# Designing a minibinder against the HicA toxin

The binder covers a surface of HicA that runs from exposed loops, across a set of strands, to a helix bearing positively charged side chains. HicA is the toxin of a bacterial toxin-antitoxin pair, here from Pseudomonadota, and the binder is a helical protein of 93 residues.

Target sequence: MPDFEKLLKKLDDLTTSANTSCNEFTNLLIALGFQIENCGSAGHKIARHPAVSLIEYPNYNCGHNKGEAVKRPYIKKLYKFVKQHEEVIKEYLQ

Starting binder sequence: SPHRELLRARQQYLRDKIGETEILSGDVLEEMRSLLKALGEDADDDDEEEIEKAAARHAGKGNEELARNLPIYRFLMAQHQAFKDALRALMAQ

Predicted structure:
Amino acid sequence: MPDFEKLLKKLDDLTTSANTSCNEFTNLLIALGFQIENCGSAGHKIARHPAVSLIEYPNYNCGHNKGEAVKRPYIKKLYKFVKQHEEVIKEYLQ
Amino acid sequence: SPHRELLRARQQYLRDKIGETEILSGDVLEEMRSLLKALGEDADDDDEEEIEKAAARHAGKGNEELARNLPIYRFLMAQHQAFKDALRALMAQ
């Protein structure tokens, strides 16, 4: 099981990546403990973390077109969320 | 207890509304991003604040689609914040 530090480092690396796929980003969030919910046909997702307040529900968009990269602002938003709640997410994964 | 059940139902309703307004506001944000890109802005790296600011500039210059979408986005964000505030207040009881 990858430790939290490796997952966080990978997420940080993605914040500057040009070509992060929806599957790559989503799988990383799942590895960090997020529950991912689709919101219908294309691309839009809500990431819920069981260890974090049920008030905060970050979202991201994978785009309409197959193979479209996840836009970096969504990746940066999720990175900031994980950093903000670092201790509880890390403890949840242990 | 009937009180505990009512509290849980209210909390669940608010969580559902937070999720709904998150989805809807995100959809409008992406529409505004597309409109800005069609106007020649390099909007793919812009966050929510940057998109809102650019949309406001173009709406102020007479772009009708952004003038329509921007108030909808702002309403949804205000609704989203209000549901979050309500849930936070309910959980503090």

All structures, and all judgments of whether an edit strengthens, weakens or preserves binding, are computed rather than measured. Each round edits the best design so far and is compared with it.

1. Is predicted binding gained or reduced with I18V and D45E? Reduced. In the starting binder, Ile18 in helix 1 rests against the target's Tyr57, and Asp45 in a loop forms a salt bridge with the target's Arg72. The edits shorten one side chain and lengthen the other while preserving their chemistry, yet the variant cannot be placed reliably on the target. The contacts do not explain why, and the starting design stays.

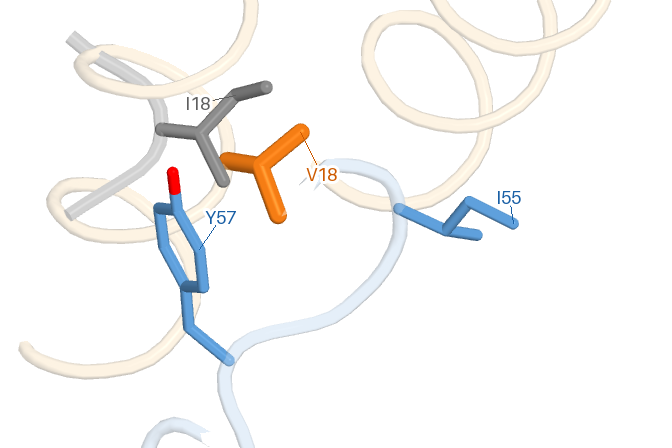
The I18V edit beside the target's Ile55 and Tyr57, with the old side chain in gray, the new one in orange and target residues in blue. Throughout, dashed lines are the polar contacts of just the one model drawn; some don't hold up in repeat predictions, and the text doesn't count them.

2. What is the predicted binding outcome of D45S with E48A? A reduction. The binder's loop residue Asp45 pairs with the target's Arg72, and its Glu48, in helix 2, pairs with the target's Lys77. Serine and alanine are short and uncharged, so neither can form a salt bridge. Lost charge pairing is the likely cause, though there is no dependable model of this complex. Neither edit is kept.

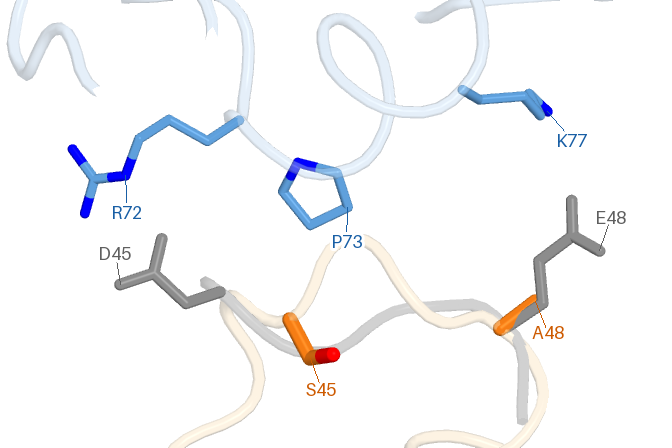
D45S and E48A near the target's Arg72, Pro73 and Lys77, with the variant laid onto the earlier design's pose.

3. Do D45E and D46M reduce the binder's predicted affinity for the target? No, they raise it. In the binder's loop, Glu45 keeps the salt bridge to the target's Arg72, and Met46 only brushes the target's Pro73, as aspartate did. The longer acid may reach its partner more comfortably, or methionine may ease repulsion within a very acidic loop, but the contacts settle neither idea. Both edits are carried forward.

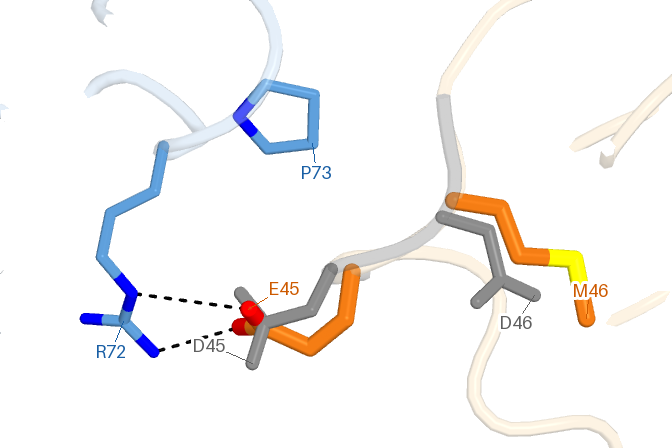
D45E and D46M beside the target's Arg72 and Pro73.

4. Relative to the best design so far, would E22Y and R33Y be expected to raise or lower binding? Lower it, most likely, and by a lot. In binder helix 1, Glu22 hydrogen-bonds to the target's Asn59, while Arg33 lies against the target's Lys71 despite their like charges. Removing that repulsion might seem helpful, but the variant has no convincing bound arrangement. One or both rings may be too bulky, and the pair is dropped.

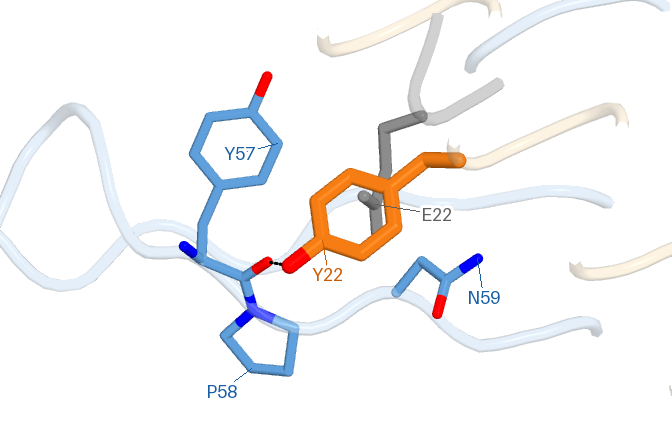
E22Y beside the target's Tyr57, Pro58 and Asn59.

5. Would L35R with M46D be a step backward for this binder? Yes, predicted binding worsens greatly. The binder's Leu35, in helix 1, has no lasting contact with the target, and its Met46 only grazes the target's Pro73. No trustworthy complex emerges for the variant. Arginine may disturb the binder's own packing, while aspartate returns a negative charge to the acidic loop. Their effects cannot be separated, and neither is kept.

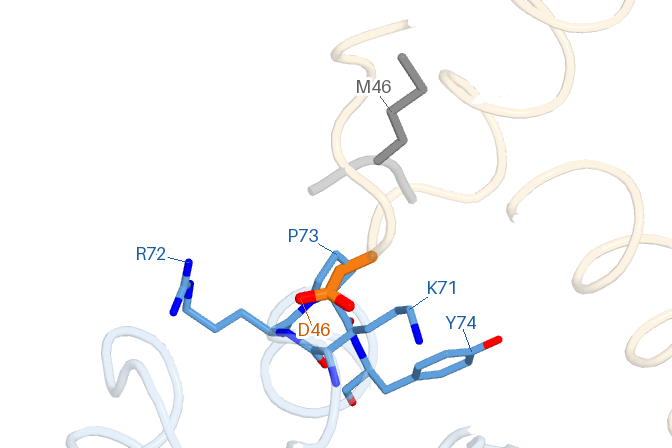
M46D near the target's Lys71, Arg72, Pro73 and Tyr74, with the variant laid onto the earlier design's pose.

6. The E22K variant is a better binder than the best design so far: agree or disagree? Agree, it is predicted to bind better. Lys22 in binder helix 1 still lies against the target's Asn59, though glutamate's hydrogen bond is gone. The backbones of binder Gly19 and Gly26 gain hydrogen bonds to the target's Tyr57 and His44 respectively, and binder Lys84 pairs with target Glu56. Binder Asp27 loses its bond to His44. Removing the acid seems to let the helix settle differently, and Lys22 is carried forward.

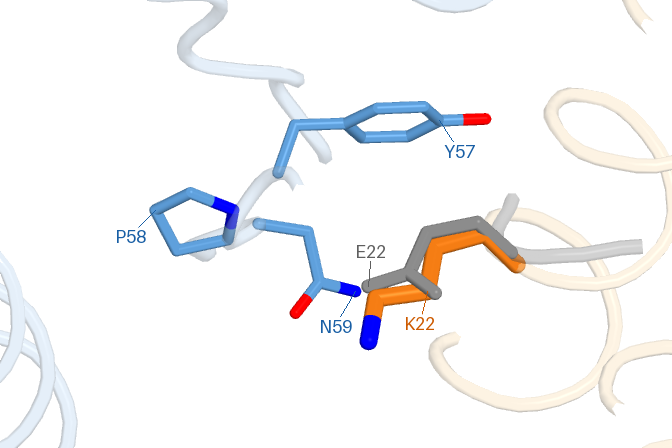
E22K beside the target's Tyr57, Pro58 and Asn59.

7. Is predicted binding gained or reduced with R15S and I18V? Gained, by a large margin. In binder helix 1, Ser15 skims the target's Tyr57 as arginine did, and Val18 keeps isoleucine's contact with that ring. The difference appears at binder Lys22, which now lies along the target's Tyr57 and Pro58 and hydrogen-bonds to the Tyr57 backbone, while binder Gly26 loses its bond to target His44. Smaller side chains may allow a closer fit. Both edits stay, although I18V was part of a losing pair in round 1, so its own effect is unclear.

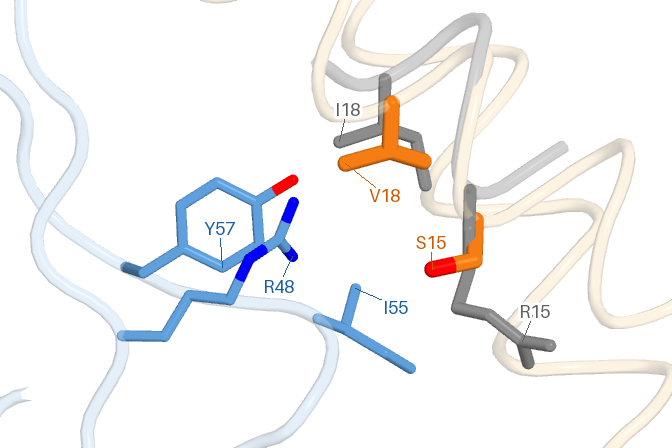
I18V and R15S near the target's Arg48, Ile55 and Tyr57.

8. What is the predicted binding outcome of E48W? A large reduction. Glu48 in binder helix 2 forms a salt bridge with the target's Lys77. Tryptophan puts a large neutral ring in its place, and the binder no longer finds a reliable position. Read alongside round 2, this single edit suggests that the negative charge matters, though bulk may add to the damage. Glu48 stays.

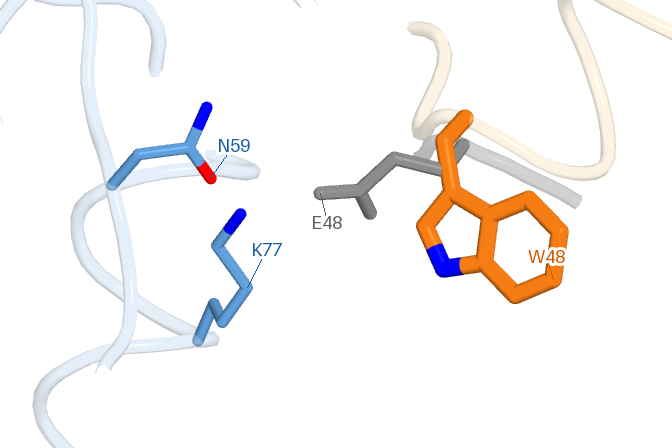
E48W with the target's Asn59 and Lys77.

9. Do D27E and K84D reduce the binder's predicted affinity for the target? Yes, sharply. Before the edits, Asp27 in binder helix 1 lightly touches the target's Gly40, Ser41 and His44. Lys84 in binder helix 3 lies against the target's Ile55 and forms a salt bridge with its Glu56. Aspartate there would set acid against acid, a plausible cause, but the variant's placement is uncertain and D27E may contribute. Both are discarded.

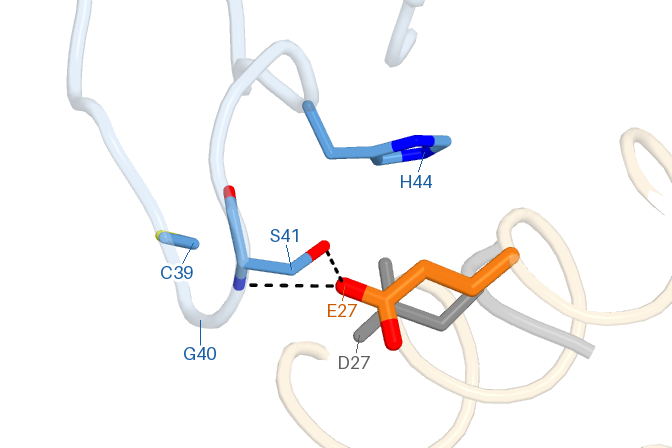
D27E beside the target's Cys39, Gly40, Ser41 and His44.

10. Relative to the best design so far, would L29F and E45Y be expected to raise or lower binding? Lower it, most likely, and severely. Leu29 in binder helix 1 hardly reaches the target's Tyr74, whereas the binder's Glu45 pairs with target Arg72. Tyrosine cannot supply that charge, and phenylalanine may crowd its surroundings. With no credible complex to inspect, both reasons remain inferences. The edits are dropped.

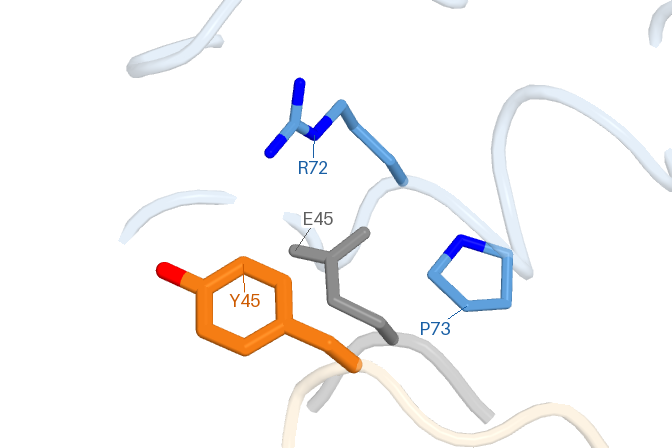
E45Y beside the target's Arg72 and Pro73.

11. Would G26N with D27H be a step backward for this binder? Yes, modelled binding becomes far worse. In binder helix 1, Gly26 skims the target's His44 and Asn59, and Asp27 skims the target's Gly40, Ser41 and His44. Having no side chain, glycine lets a helix approach a surface closely. Enlarging both residues may prevent that approach, though the variant gives no reliable structure to check. Neither edit is kept.

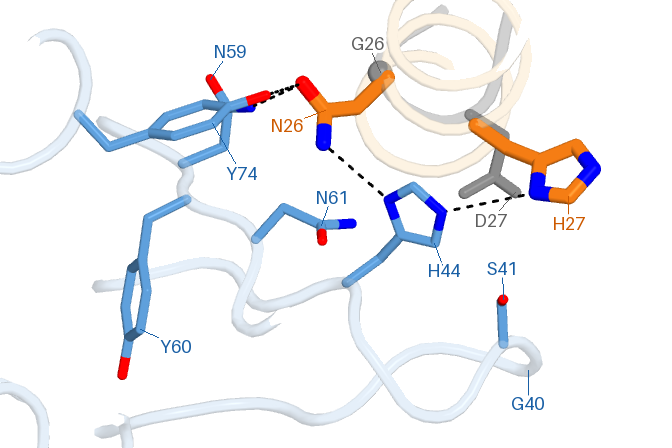
G26N and D27H among target residues including Gly40, Ser41, His44 and Asn59.

12. The variant with S15L and K22L binds better than the best design so far: agree or disagree? Agree, its computed binding improves. In binder helix 1, Leu15 reaches the target's Leu54, where serine only grazed target Tyr57. Binder Leu22 stays against the target's Tyr57 and Asn59, giving up lysine's hydrogen bond and its contact with target Pro58. Binder Asp27 gains hydrogen bonds to the target's His44 and Ser41 backbone, while binder Ile23 leaves target Ile46. Covering nonpolar surface with leucine plausibly outweighs the losses, and both edits are carried forward.

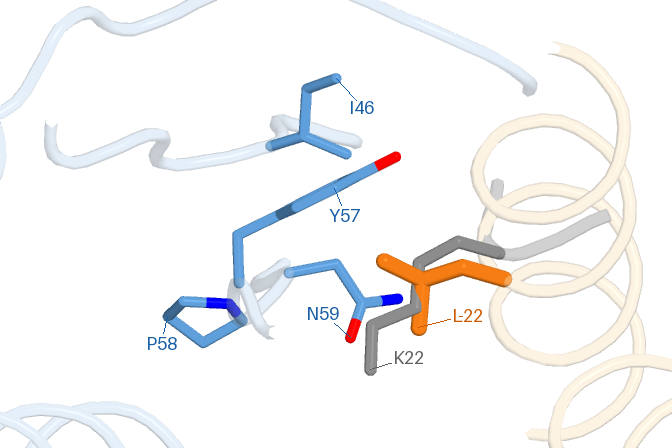
K22L beside the target's Ile46, Tyr57, Pro58 and Asn59.

13. Is predicted binding gained or reduced with E45I and M46I? Greatly reduced. In the binder's loop, Ile45 merely brushes the target's Arg72 and Pro73, so the salt bridge is gone, and Ile46 touches Pro73 as lightly as methionine did. Binder Asp27 also loses its bond to the target's Ser41 backbone. New contacts from binder Ile23 to target Ile46 and from binder Glu30 to target Lys71 do not compensate. The missing acid is the likeliest cause, and the pair is dropped.

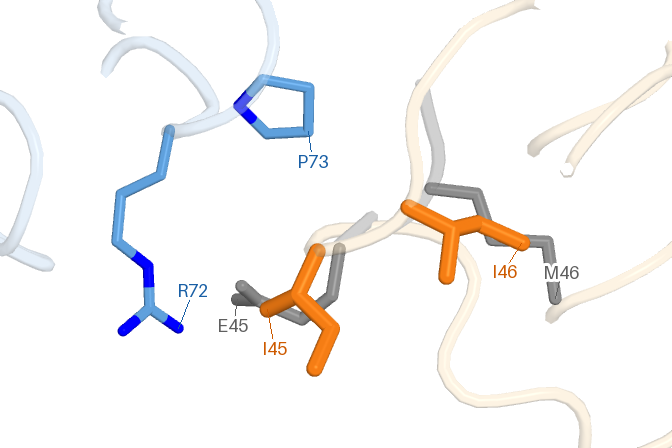
E45I and M46I beside the target's Arg72 and Pro73.

14. What is the predicted binding outcome of D27E with D47N? A reduction. Asp27 in binder helix 1 nestles against the target's Gly40 and Ser41 and hydrogen-bonds to its Ser41 and His44. Glutamate has the same charge but makes only glancing contacts, which suggests that it is too long for the site. Binder loop position 47 grazes target Pro73 either way, though its lost charge could also count. Neither edit is kept.

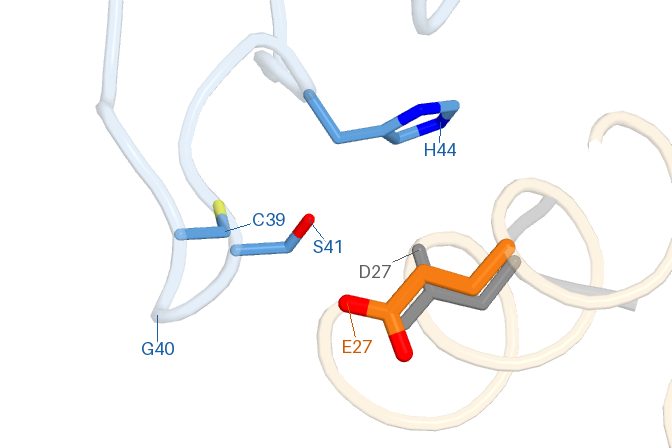
D27E with the target's Cys39, Gly40, Ser41 and His44.

15. Does L22I reduce the binder's predicted affinity for the target? Yes, it reduces it. Ile22 in binder helix 1 keeps contact with the target's Asn59 but trades target Tyr57 for Ile46. Binder Asp27 loses its hydrogen bonds to the target's His44 and Ser41 backbone, although binder Ile23 gains contact with target Ile46 and binder Glu30 pairs with target Lys71. Isoleucine branches closer to the backbone than leucine, which may shift how the helix sits. Leu22 stays.

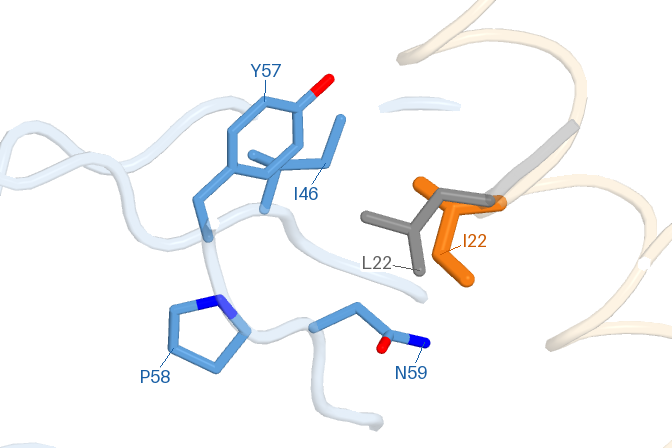
L22I beside the target's Ile46, Tyr57, Pro58 and Asn59.

16. Relative to the best design so far, would R10G and Q12R be expected to raise or lower binding? Neither; they would likely leave it about the same. Both positions lie early in binder helix 1, and neither holds a steady contact with the target before or after. That probably explains why such different side chains are tolerated. The edits are not carried forward.

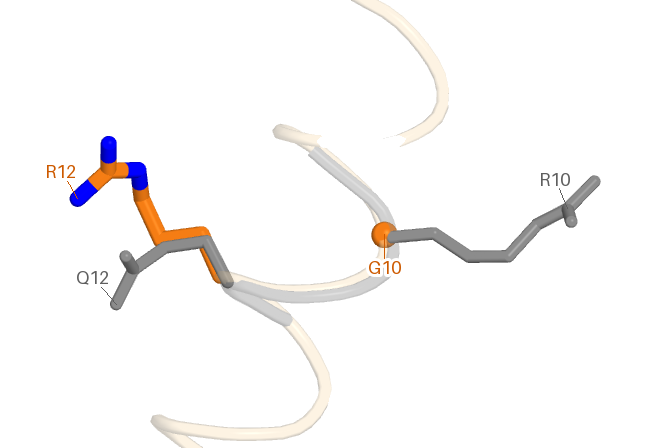
R10G and Q12R on the binder, with no target residue close enough to be drawn.

17. Would E30L with E45M be a step backward for this binder? Yes, predicted binding worsens greatly. Glu30 in binder helix 1 rests against the target's Asn61 and Tyr74 and hydrogen-bonds to the tyrosine, while the binder's loop residue Glu45 pairs with target Arg72. The nonpolar replacements cannot reproduce these polar interactions, which may be why no dependable complex is predicted. Both are discarded.

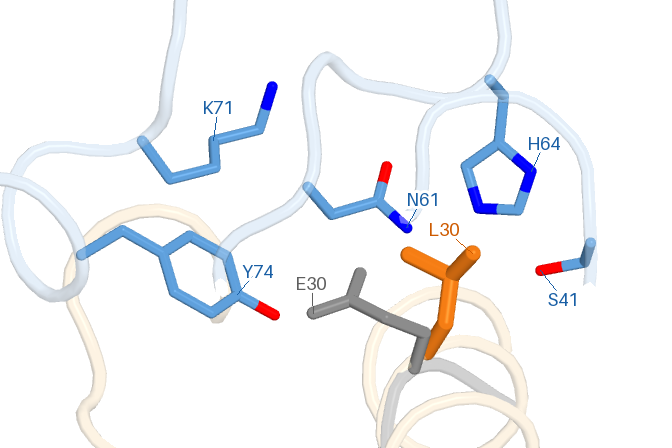
E30L among the target's Ser41, Asn61, His64, Lys71 and Tyr74.

18. The variant with Q11R and R88L binds better than the best design so far: agree or disagree? Disagree; it is predicted to be about equal. Leu88 in binder helix 3 keeps arginine's contact with the target's Ile55 but loses the salt bridge to target Glu56. In binder helix 1, Arg11 grazes the target's Leu54, where glutamine had no steady contact, and Leu15 slips off that residue. The lost contacts may be dispensable, or the edits may offset each other. Neither is kept.

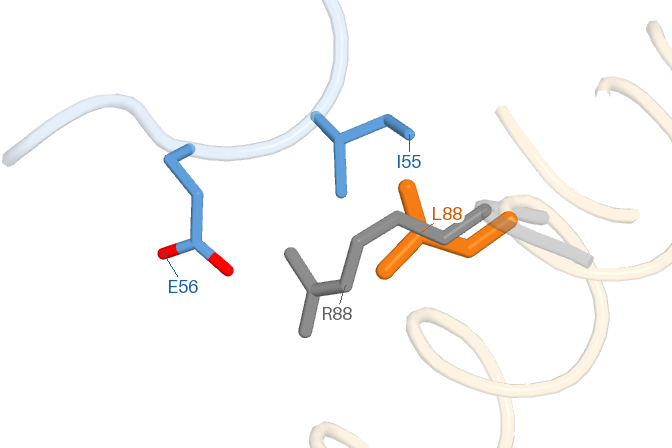
R88L beside the target's Ile55 and Glu56.

The best design overall comes from round 12. It differs from the start by R15L, I18V, E22L, D45E and D46M, and is predicted to bind far better, with a confidently modelled interface.

Final binder sequence: SPHRELLRARQQYLLDKVGETLILSGDVLEEMRSLLKALGEDADEMDEEEIEKAAARHAGKGNEELARNLPIYRFLMAQHQAFKDALRALMAQ

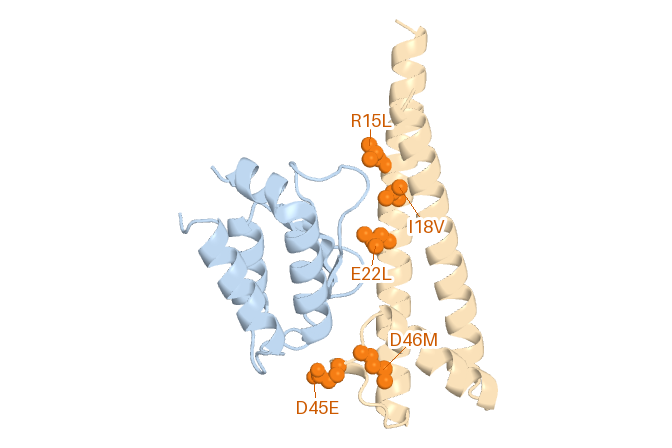
The whole final complex, with the target in pale blue, the binder in pale orange and the side chains that differ from the start as orange spheres.

Along binder helix 1, the predictions favor nonpolar side chains of modest size: Leu15, Val18 and Leu22, facing the target's Leu54, Tyr57 and Asn59. Further along they favor keeping Gly26 small, a short acid at 27 for the target's Ser41 and His44, and Glu30 for the target's Tyr74. Acids at binder positions 45 and 48 suit the target's Arg72 and Lys77. In binder helix 3, Lys84 pairs with target Glu56 and joins Leu87, Arg88 and Met91 in covering target Ile55.

The predictions disfavor removing those acids, reversing the charge at binder position 84, enlarging 26 and 27, or putting isoleucine at 22. Only positions 22 and 48 are tested by single edits, so the other preferences rest on paired edits and modelled contacts and are less certain.